The target is a bacterial transcriptional regulator of the XRE family, a group of helix-turn-helix DNA-binding proteins.

Target sequence: MDNKKKLGLKIKELRKRKGLTQEQLAELIDMEQNSISVIESGRNFPTLGTLEKIAQILEVNLSDFFNYDYIDDIETIKASTKDIIRKMDDNQIRQLFKYVKSI

The binder is an antibody Fv, numbered sequentially along each chain.

Starting heavy and light chains: VH: QVQLVQSGAEVKKPGSSVKVSCKASGGISSPFRISWVRQAPGQGLEWMGRIYPGYGKTNYAQKFQGRVTITADESTSTAYMELSSLRSEDTAVYYCASLPDYDPDTPTGTDIWGQGTMVTVSS VL: DIQMTQSPSSLSASVGDRVTITCRASQGINKRLAWYQQKPGKAPKLLIYDATRLQTGVPSRFSGSGSGTDFTFTISSLQPEDIATYYCQQRRASSVTFGGGTKVEIK

Here is the predicted structure of the unmutated complex.
């Protein structure tokens, strides 16, 4: 799945989580409904300005459109998790350890 | 079930203003959007504007820009349309409506209209 | 604003006739067009949205077609209860516009 399709799916999921239709989101950011449709289908890559408007309406951070937790490949998730752990400080590791033991 | 109940009929003089209310009742689960549409006697429908109360977002038809103000009070679930500098041709029935939204993946809901408010501008 | 030219302005037909109403947009609106029915003294009622999709509870004798600038609304077999004025509405831009309406009467 290419990056435009991944971004489009994420925007769609976040929009639906907020309870908005494509038409409602478009109207709230002064765009046409079709512009949202082509972004969500992965046919167009939105500008940064458009993404900022969408993030504001959906009440999410811009980074949430590119969240690694969207990755559905378990081997990629494992590799990313190892890298996150490697970068943690002592307090973060201690808190993670407590959580993981409780699973 | 959502219902829209509008304020009563009004008789106004030219040059004055009118403010029509539209109260939503019933369980509203999606973002509340209200549109205003008027119809002069024997004439067609005219879209005036809309508001998203939770976002404070308004859009107006070009014809009414500068004369119409659409507001809302979320605490009372009430939208308002104020039309200023009234003229005899503003004599019409004014409707508020919650029109169905288009989404390719979700069935469109039903349209909901207020009962209409007759505003008569005496000449 | 996008102008909608609706025709005819009125028509008279017999029960059972096929009735056709057209709307033309001043610029392309994709499928962002709706059809409404309004009976005297009543608020309008949505029949068709996105040019072709029938609203829940609307009889199947009503249909819509078209894309871009030219749109058609059809009643396949006119019934006495279909006496009304019909309006198209475009919703492509942030500003909405209606057609001028078509009054449908029984001969």
């Amino acid at each position: 799945m290419d990056n435009k399709k991944k971004l489009g799916l994420k925007i769609k999921e976040l929009r639906k989580r907020k309870g908005l239709t494509q038409e409602q989101l478009a109207e709230l950011i002064d765009m046409e409904q079709n512009s949202i449709s082509v972004i969500e289908s992965g046919r167009n890559f939105p500008t940064l300005g458009t993404l900022e408007k969408i993030a504001q309406i959906l009440e999410v951070n811009l980074s949430d459109f590119f969240n690694y937790d969207y990755i559905d490949d378990i081997e990629t998730i494992k590799a990313s998790t190892k890298d996150i752990i490697r970068k943690m400080d002592d307090n973060q590791i201690r808190q993670l350890f407590k959580y993981v033991k409780s699973i | 079930q959502v219902q829209l109940v509008q304020s009563g009929a009004e008789v106004k003089k030219p040059g004055s203003s009118v403010k029509v209310s539209c109260k939503a009742s019933g369980g509203i689960s999606s973002p509340f959007r209200i549109s205003w549409v008027r119809q002069a006697p024997g004439q067609g429908l005219e879209w005036m504007g809309r508001i998203y109360p939770g976002y404070g977002k308004t859009n107006y038809a070009q014809k009414f820009q500068g004369r119409v103000t659409i507001t809302a009070d979320e605490s009372t679930s009430t939208a308002y349309m104020e039309l200023s500098s009234l003229r005899s041709e503003d004599t019409a029935v004014y409707y508020c409506a919650s029109l169905p939204d288009y989404d390719p993946d979700t069935p469109t809901g039903t349209d909901i209209w207020g009962q209409g408010t007759m505003v008569t501008v005496s000449s | 604003d996008i102008q909608m030219t609706q025709s005819p302005s009125s028509l008279s037909a017999s029960v059972g006739d096929r009735v056709t109403i057209t709307c033309r947009a001043s610029q392309g609106i994709n499928k962002r067009l709706a059809w409404y029915q309004q009976k005297p003294g009543k608020a309008p009622k949505l029949l068709i949205y996105d040019a072709t999709r029938l609203q829940t509870g609307v009889p199947s004798r009503f249909s819509g077609s078209g894309s871009g600038t030219d749109f058609t609304f059809t009643i396949s077999s006119l019934q006495p209860e279909d006496i009304a004025t019909y309006y198209c509405q475009q919703r492509r831009a942030s500003s909405v516009t209606f057609g001028g309406g078509t009054k449908v009467e029984i001969k």

The site is largely helical. Target E23, E27, D30 and E32 form an acidic stretch, K12, R15 and K16 supply positive charge, and L20, L28 and I57 offer nonpolar surface, with polar T21, Q22, Q24 and Q33 among them. All structures and effects described here are computed predictions, not binding measurements. Each design modifies the working design, the best one so far.

## Design 1: light-chain N30Q

The binder with light-chain N30Q is predicted to roughly match the working design. The asparagine in CDR-L1 only grazes target N34, whereas glutamine, one methylene longer, packs against it. This peripheral contact seems to add little, and N30 stays.

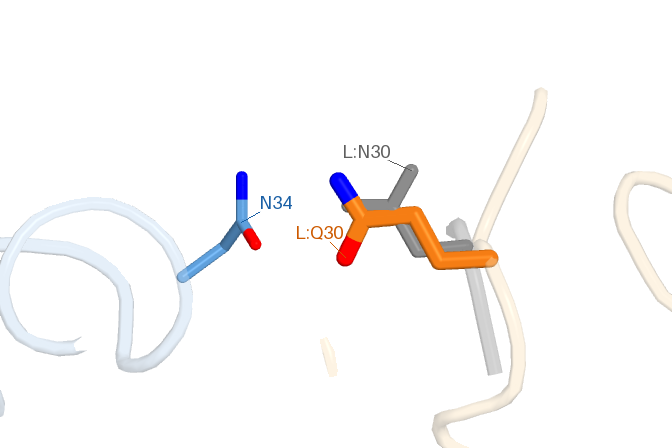
Light-chain N30Q beside target N34, with the old side chain gray, the new one orange and target residues blue. Here and below, any dashes link polar atoms that lie close in one sampled model; the text counts only contacts that most of the models share.

## Design 2: heavy-chain Y55R and Y102N

For heavy-chain Y55R with Y102N, predicted binding is greatly weakened. Y55 in CDR-H2 lies against target L28 and I57, while Y102 in CDR-H3 packs on target Q33 and hydrogen-bonds to E23 through its backbone. The variant cannot be placed reliably on the target. Arginine probably suits the nonpolar patch poorly, but either substitution could be responsible, and both are discarded.

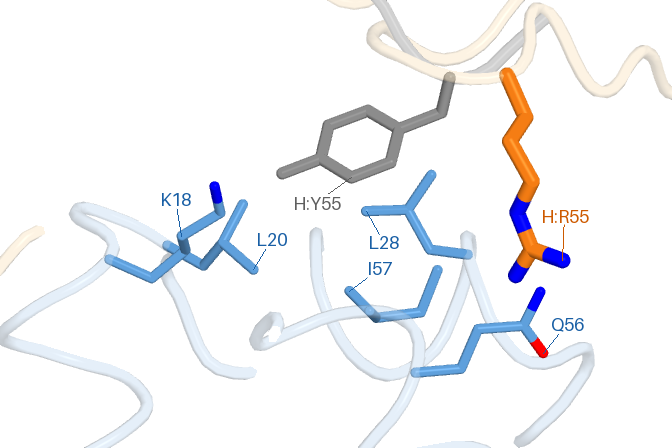
Heavy-chain Y55R, laid onto the earlier design's pose, near target K18, L20, L28, Q56 and I57.

## Design 3: heavy-chain D101V and light-chain R32W

The computed verdict on heavy-chain D101V with light-chain R32W is reduced binding. Heavy-chain D101 packs on target T21 and Q24 and hydrogen-bonds to Q24, while valine makes no stable contact. Tryptophan at light-chain 32 packs on target Q33 and N34 but gives up arginine's salt bridge to E23. Heavy-chain Y102 also loses contacts. The added nonpolar surface apparently cannot replace the polar pairings, and neither substitution is kept.

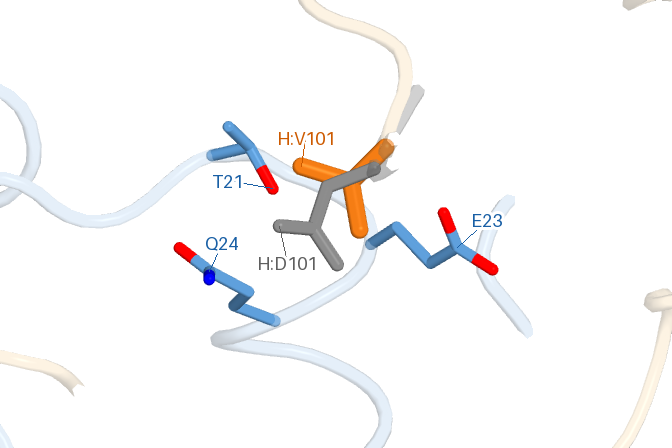
Heavy-chain D101V with target T21, E23 and Q24.

## Design 4: heavy-chain D105G and light-chain R32F

Introducing heavy-chain D105G and light-chain R32F sharply lowers predicted affinity. Heavy-chain D105 forms salt bridges with target K12 and K16, and light-chain R32 pairs with target E23. Neither glycine nor phenylalanine carries a charge, and no dependable pose emerges. Losing charge complementarity at separate parts of the site is a plausible cause, so the working design stands.

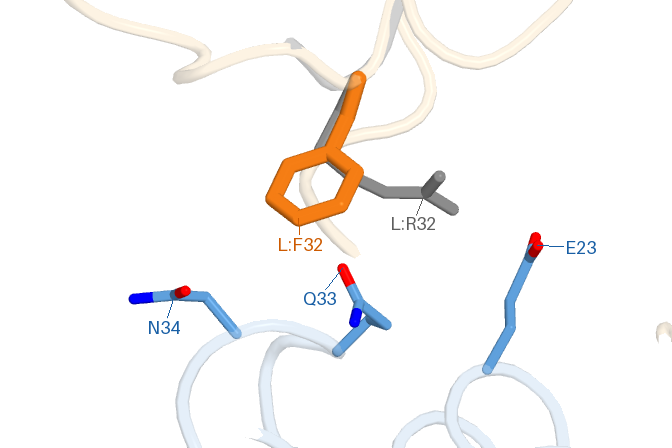
Light-chain R32F, laid onto the earlier design's pose, near target E23, Q33 and N34.

## Design 5: heavy-chain R33Y and light-chain R32K

The binder with heavy-chain R33Y and light-chain R32K is predicted to fall far short of the working design. Heavy-chain R33 in CDR-H1 bridges target E23 and E27, whereas tyrosine only packs on Q24. The light-chain lysine preserves the salt bridge to target E23 and adds a hydrogen bond to Q33, though light-chain R92 stops packing on target E32. Suspicion falls mainly on R33Y, without a single substitution to confirm it. Both are dropped.

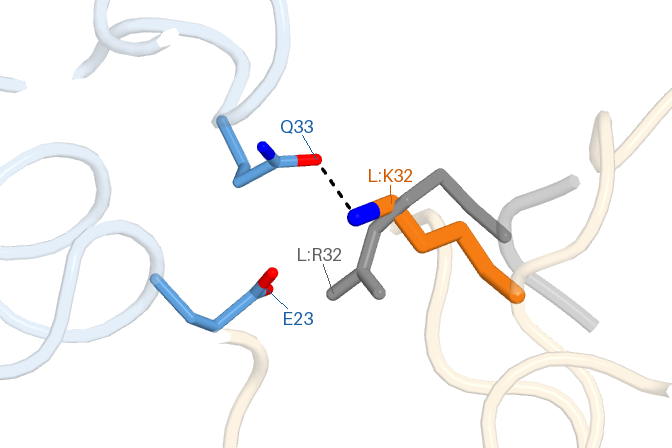
Light-chain R32K with target E23 and Q33.

## Design 6: heavy-chain R50L and P104Q

With heavy-chain R50L and P104Q, modelled binding is weakened. R50 in CDR-H2 packs on target E27 and pairs with its carboxylate, which the shorter, neutral leucine scarcely reaches. Glutamine at 104 loses proline's packing on target Q22, and heavy-chain Y102 comes away from target Q33. Either the missing charge or a looser CDR-H3 could explain the result, and the pair is set aside.

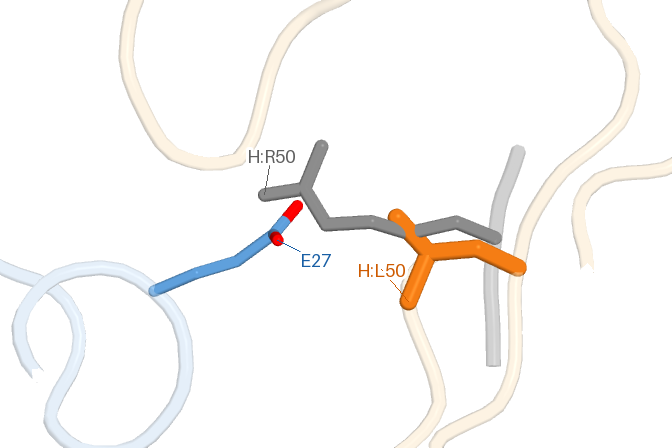
Heavy-chain R50L beside target E27.

## Design 7: heavy-chain R33T and Y102K

The predicted verdict on heavy-chain R33T with Y102K is much reduced binding. Threonine cannot reproduce the salt bridges from R33 to target E23 and E27, and lysine replaces the ring that rests on target Q33. The variant has no trustworthy pose. A new positive charge in CDR-H3 does not appear to compensate for the one removed from CDR-H1, and neither substitution is retained.

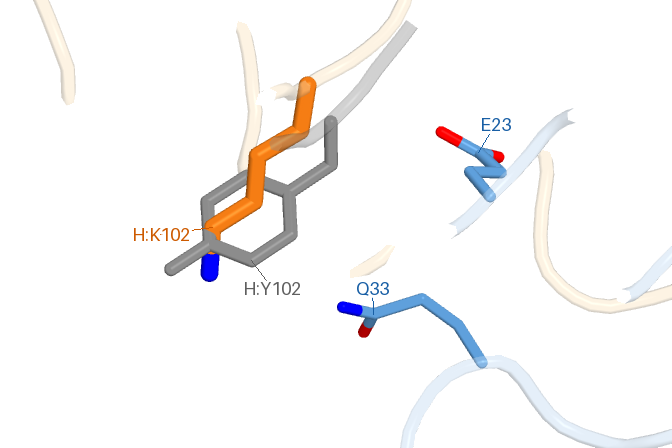
Heavy-chain Y102K with target E23 and Q33.

## Design 8: heavy-chain R33L and P100M

Introducing heavy-chain R33L and P100M greatly lowers computed affinity, and both are rejected. Leucine removes the charge facing target E23 and E27, while methionine replaces a CDR-H3 proline that just brushes E23. The binder again lacks a reliable placement. Tyrosine, threonine and leucine at heavy-chain 33 all accompany large losses, which suggests that the arginine matters, although each comes with a second substitution.

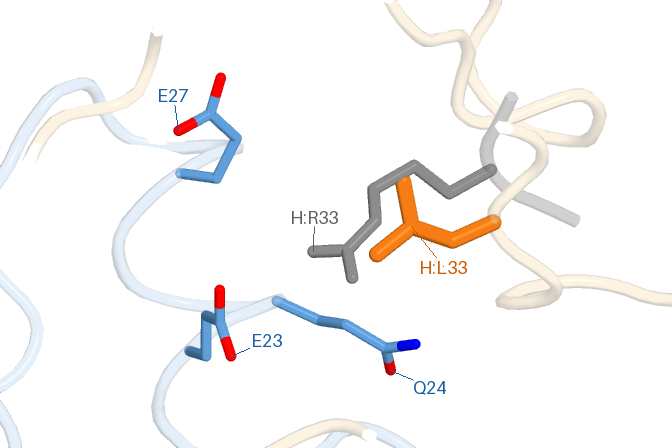
Heavy-chain R33L with target E23, Q24 and E27.

## Design 9: light-chain S94L

The binder with light-chain S94L is predicted to outbind the working design. The serine in CDR-L3 has no lasting contact, but leucine packs on target E27 and D30, and heavy-chain N59 gains a hydrogen bond to D30. Acidic side chains have nonpolar carbons behind their charged tips, and leucine probably covers these while leaving the carboxylates available. This becomes the working design.

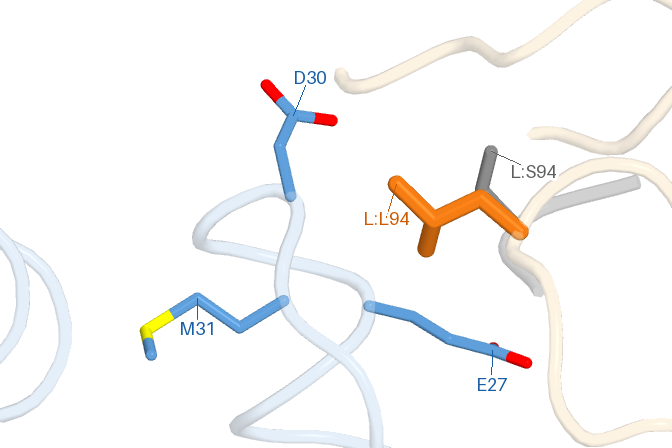
Light-chain S94L with target E27, D30 and M31.

## Design 10: heavy-chain P31L

For heavy-chain P31L, predicted binding is greatly weakened. The CDR-H1 proline packs on target L20 and Q24, while leucine holds no consistent contact. Heavy-chain F32 now meets target Q24 and L28, but heavy-chain R50 loses its salt bridge and packing with target E27, and heavy-chain Y52 leaves Q24. The bulkier residue seems to shift the binder's seating, disturbing contacts beyond its own loop. It is not kept.

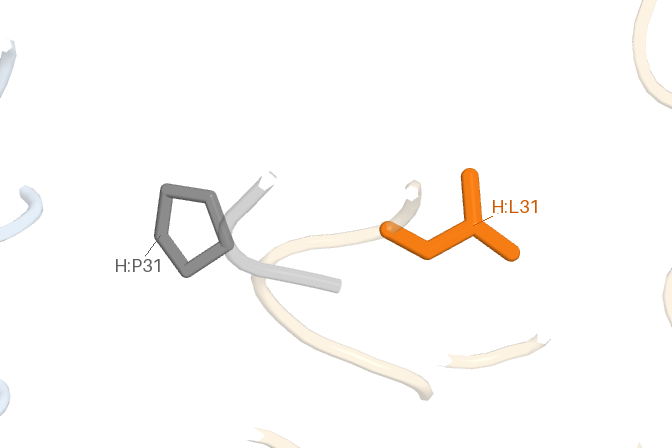
Heavy-chain P31L, with the old binder laid onto the new pose and no target residue near enough to draw.

## Design 11: heavy-chain D105Y and light-chain L94K

The computed verdict on heavy-chain D105Y with light-chain L94K is much reduced binding. Tyrosine packs on target K12 but forfeits aspartate's salt bridges to K12 and K16. The light-chain lysine still touches target D30, yet loses leucine's packing on E27 and forms no salt bridge. Nearby opposite charges evidently need not pair up. Either loss may contribute, and the working design is unchanged.

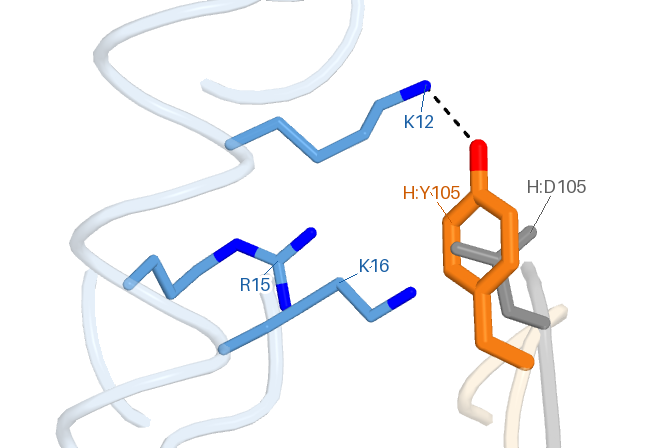
Heavy-chain D105Y with target K12, R15 and K16.

## Design 12: heavy-chain S30P and G54Y

Introducing heavy-chain S30P and G54Y raises predicted affinity. Glycine at 54 makes no stable contact, whereas tyrosine packs on target E59 and hydrogen-bonds to it. Neighboring heavy-chain Y55 gains a hydrogen bond to the backbone of target I57. Proline at 30 gives up serine's faint contact with target G19, and heavy-chain P31 stops packing on target Q24. The extended CDR-H2 surface is the more visible explanation, though the proline could help by stiffening CDR-H1. Both enter the working design.

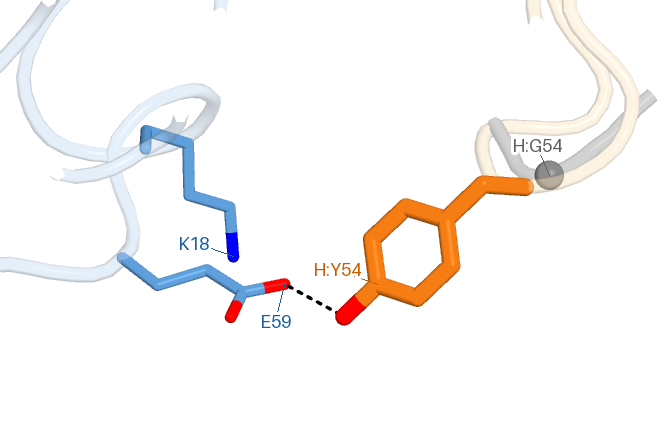
Heavy-chain G54Y with target K18 and E59.

## Design 13: heavy-chain Y54K and light-chain L94R

The binder with heavy-chain Y54K and light-chain L94R is predicted to underperform the working design by a wide margin. Lysine trades tyrosine's packing and hydrogen bond for a salt bridge to target E59, but sits near the like charge of target K18. Arginine, like lysine before it at light-chain 94, touches target D30 and loses E27. Heavy-chain N59, Y102 and D105 also lose contacts. The new salt bridge seems insufficient to offset all this, and both substitutions are discarded.

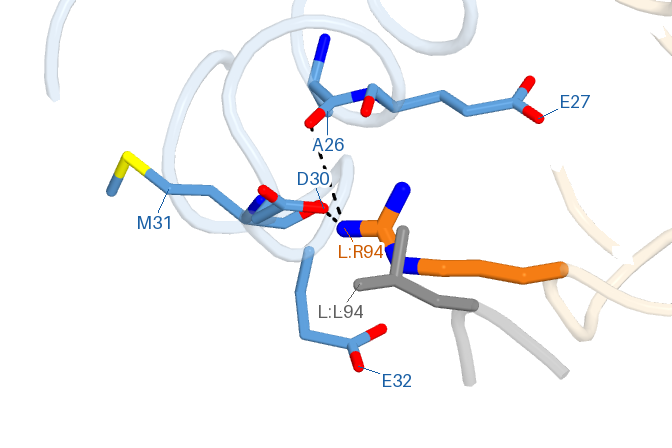
Light-chain L94R with target A26, E27, D30, M31 and E32.

## Design 14: heavy-chain P31A and D101N

With heavy-chain P31A and D101N, modelled binding is improved. P31 has no persistent contact in the working design, whereas alanine hydrogen-bonds to target Q24 through its backbone. Unlike proline it has a backbone NH, and unlike leucine it adds no bulk. Asparagine at 101 keeps the packing on target T21 and Q24, loses aspartate's hydrogen bonds to them, and removes a negative charge beside target E23.

Heavy-chain R33 regains a salt bridge to target E23 that had lapsed, and heavy-chain P30 packs on target K18. In exchange, heavy-chain Y102 loses its backbone bond to E23 and heavy-chain D105 leaves target K16. Reduced repulsion and a better-seated CDR-H1 are both plausible causes, and the pair is carried forward.

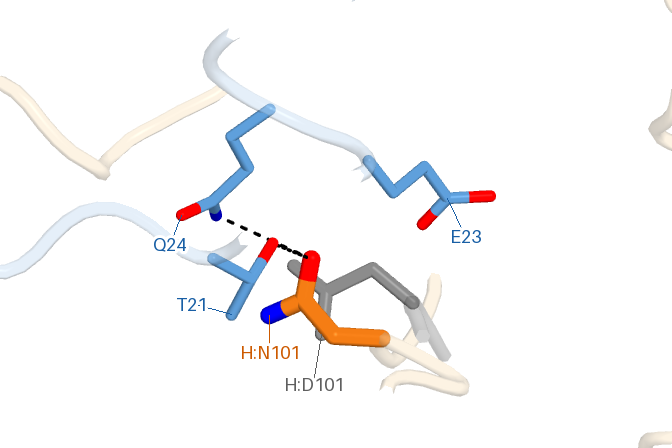
Heavy-chain D101N with target T21, E23 and Q24.

## Design 15: heavy-chain P104D and light-chain V96Y

The predicted verdict on heavy-chain P104D with light-chain V96Y is essentially unchanged binding. Aspartate loses proline's marginal contacts with target Q22 and Q33. Tyrosine in CDR-L3 hydrogen-bonds to target E27, which valine does not reach. That glutamate already has several partners, so another may add little. Neither substitution is adopted.

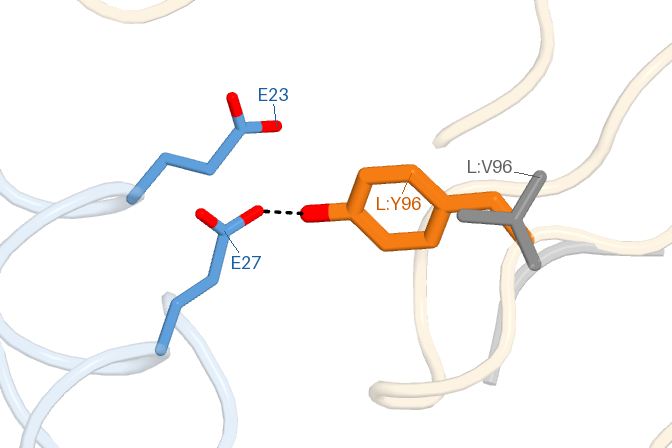
Light-chain V96Y with target E23 and E27.

## Design 16: heavy-chain Y54L and K57R

Introducing heavy-chain Y54L and K57R sharply lowers predicted affinity. Leucine loses tyrosine's packing and hydrogen bond with target E59. Arginine reproduces lysine's packing on target L28 and salt bridge to D30, and heavy-chain D105 recovers target K16. The contacts point toward the loss of Y54, although a cost from the larger arginine cannot be excluded. The working design stands.

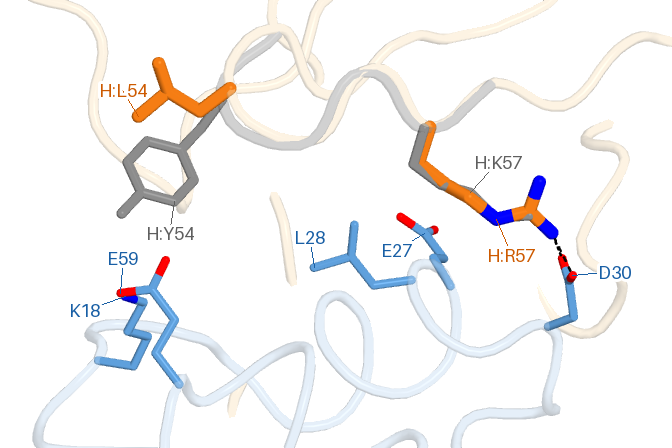
Heavy-chain K57R and Y54L with target K18, E27, L28, D30 and E59.

## Design 17: heavy-chain P104D and P107L

The binder with heavy-chain P104D and P107L is predicted to perform about as well as the working design. Where P104 only skims the target, aspartate now hydrogen-bonds to target Q22, Q33 and S37. Neither residue at 107 makes a stable contact. Heavy-chain N101 gains packing on target E23, and heavy-chain Y102 recovers its backbone bond there. The contacts do not explain the lack of improvement, and neither substitution is kept.

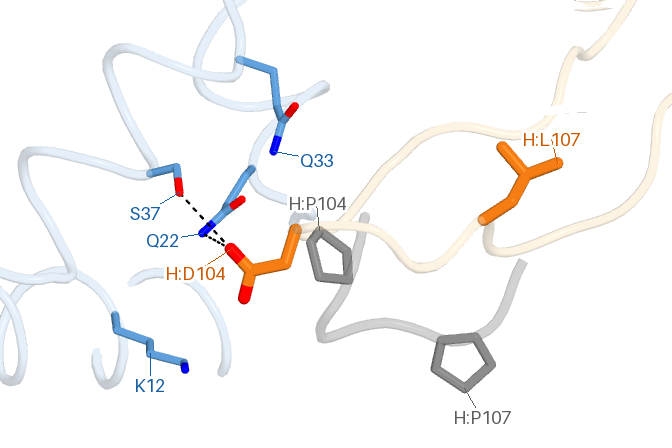
Heavy-chain P104D and P107L with target K12, Q22, Q33 and S37.

## The resulting binder

Design 14 is the best overall, combining light-chain S94L with heavy-chain S30P, P31A, G54Y and D101N. It has a confidently modelled interface and is predicted to bind far better than the starting antibody.

Final heavy and light chains: VH: QVQLVQSGAEVKKPGSSVKVSCKASGGISPAFRISWVRQAPGQGLEWMGRIYPYYGKTNYAQKFQGRVTITADESTSTAYMELSSLRSEDTAVYYCASLPNYDPDTPTGTDIWGQGTMVTVSS VL: DIQMTQSPSSLSASVGDRVTITCRASQGINKRLAWYQQKPGKAPKLLIYDATRLQTGVPSRFSGSGSGTDFTFTISSLQPEDIATYYCQQRRALSVTFGGGTKVEIK

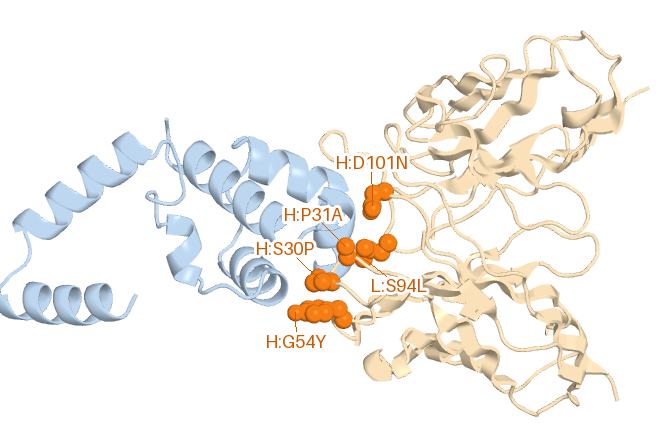
The final complex, with the target pale blue, the binder pale orange and side chains that differ from the start as orange spheres.

## What the target asks of a binder

The predictions favor positive side chains that reach the acidic stretch. Heavy-chain R33 and R50 and light-chain R32 and R91 surround target E23 and E27, while heavy-chain K57 pairs with target D30 and light-chain R92 with target E32. Heavy-chain D105 supplies the opposite charge at target K12.

Around these pairs, the predictions favor close packing: tyrosines at heavy-chain 52, 54 and 55 along target Q24, L28, I57 and E59, and leucine at light-chain 94 against target E27 and D30. Near target T21 and Q24, a small residue at heavy-chain 31 together with a neutral amide at heavy-chain 101 fares best.

The substitutions to avoid are those that remove established salt bridges, add bulk at heavy-chain 31, or replace heavy-chain Y54 or light-chain L94 with a basic residue simply because the target is acidic nearby. Only S94L and P31L among these lessons rest on single substitutions, so the rest are less certain. Extra contacts at light-chain 30 and 96 or heavy-chain 104 bring no clear predicted gain.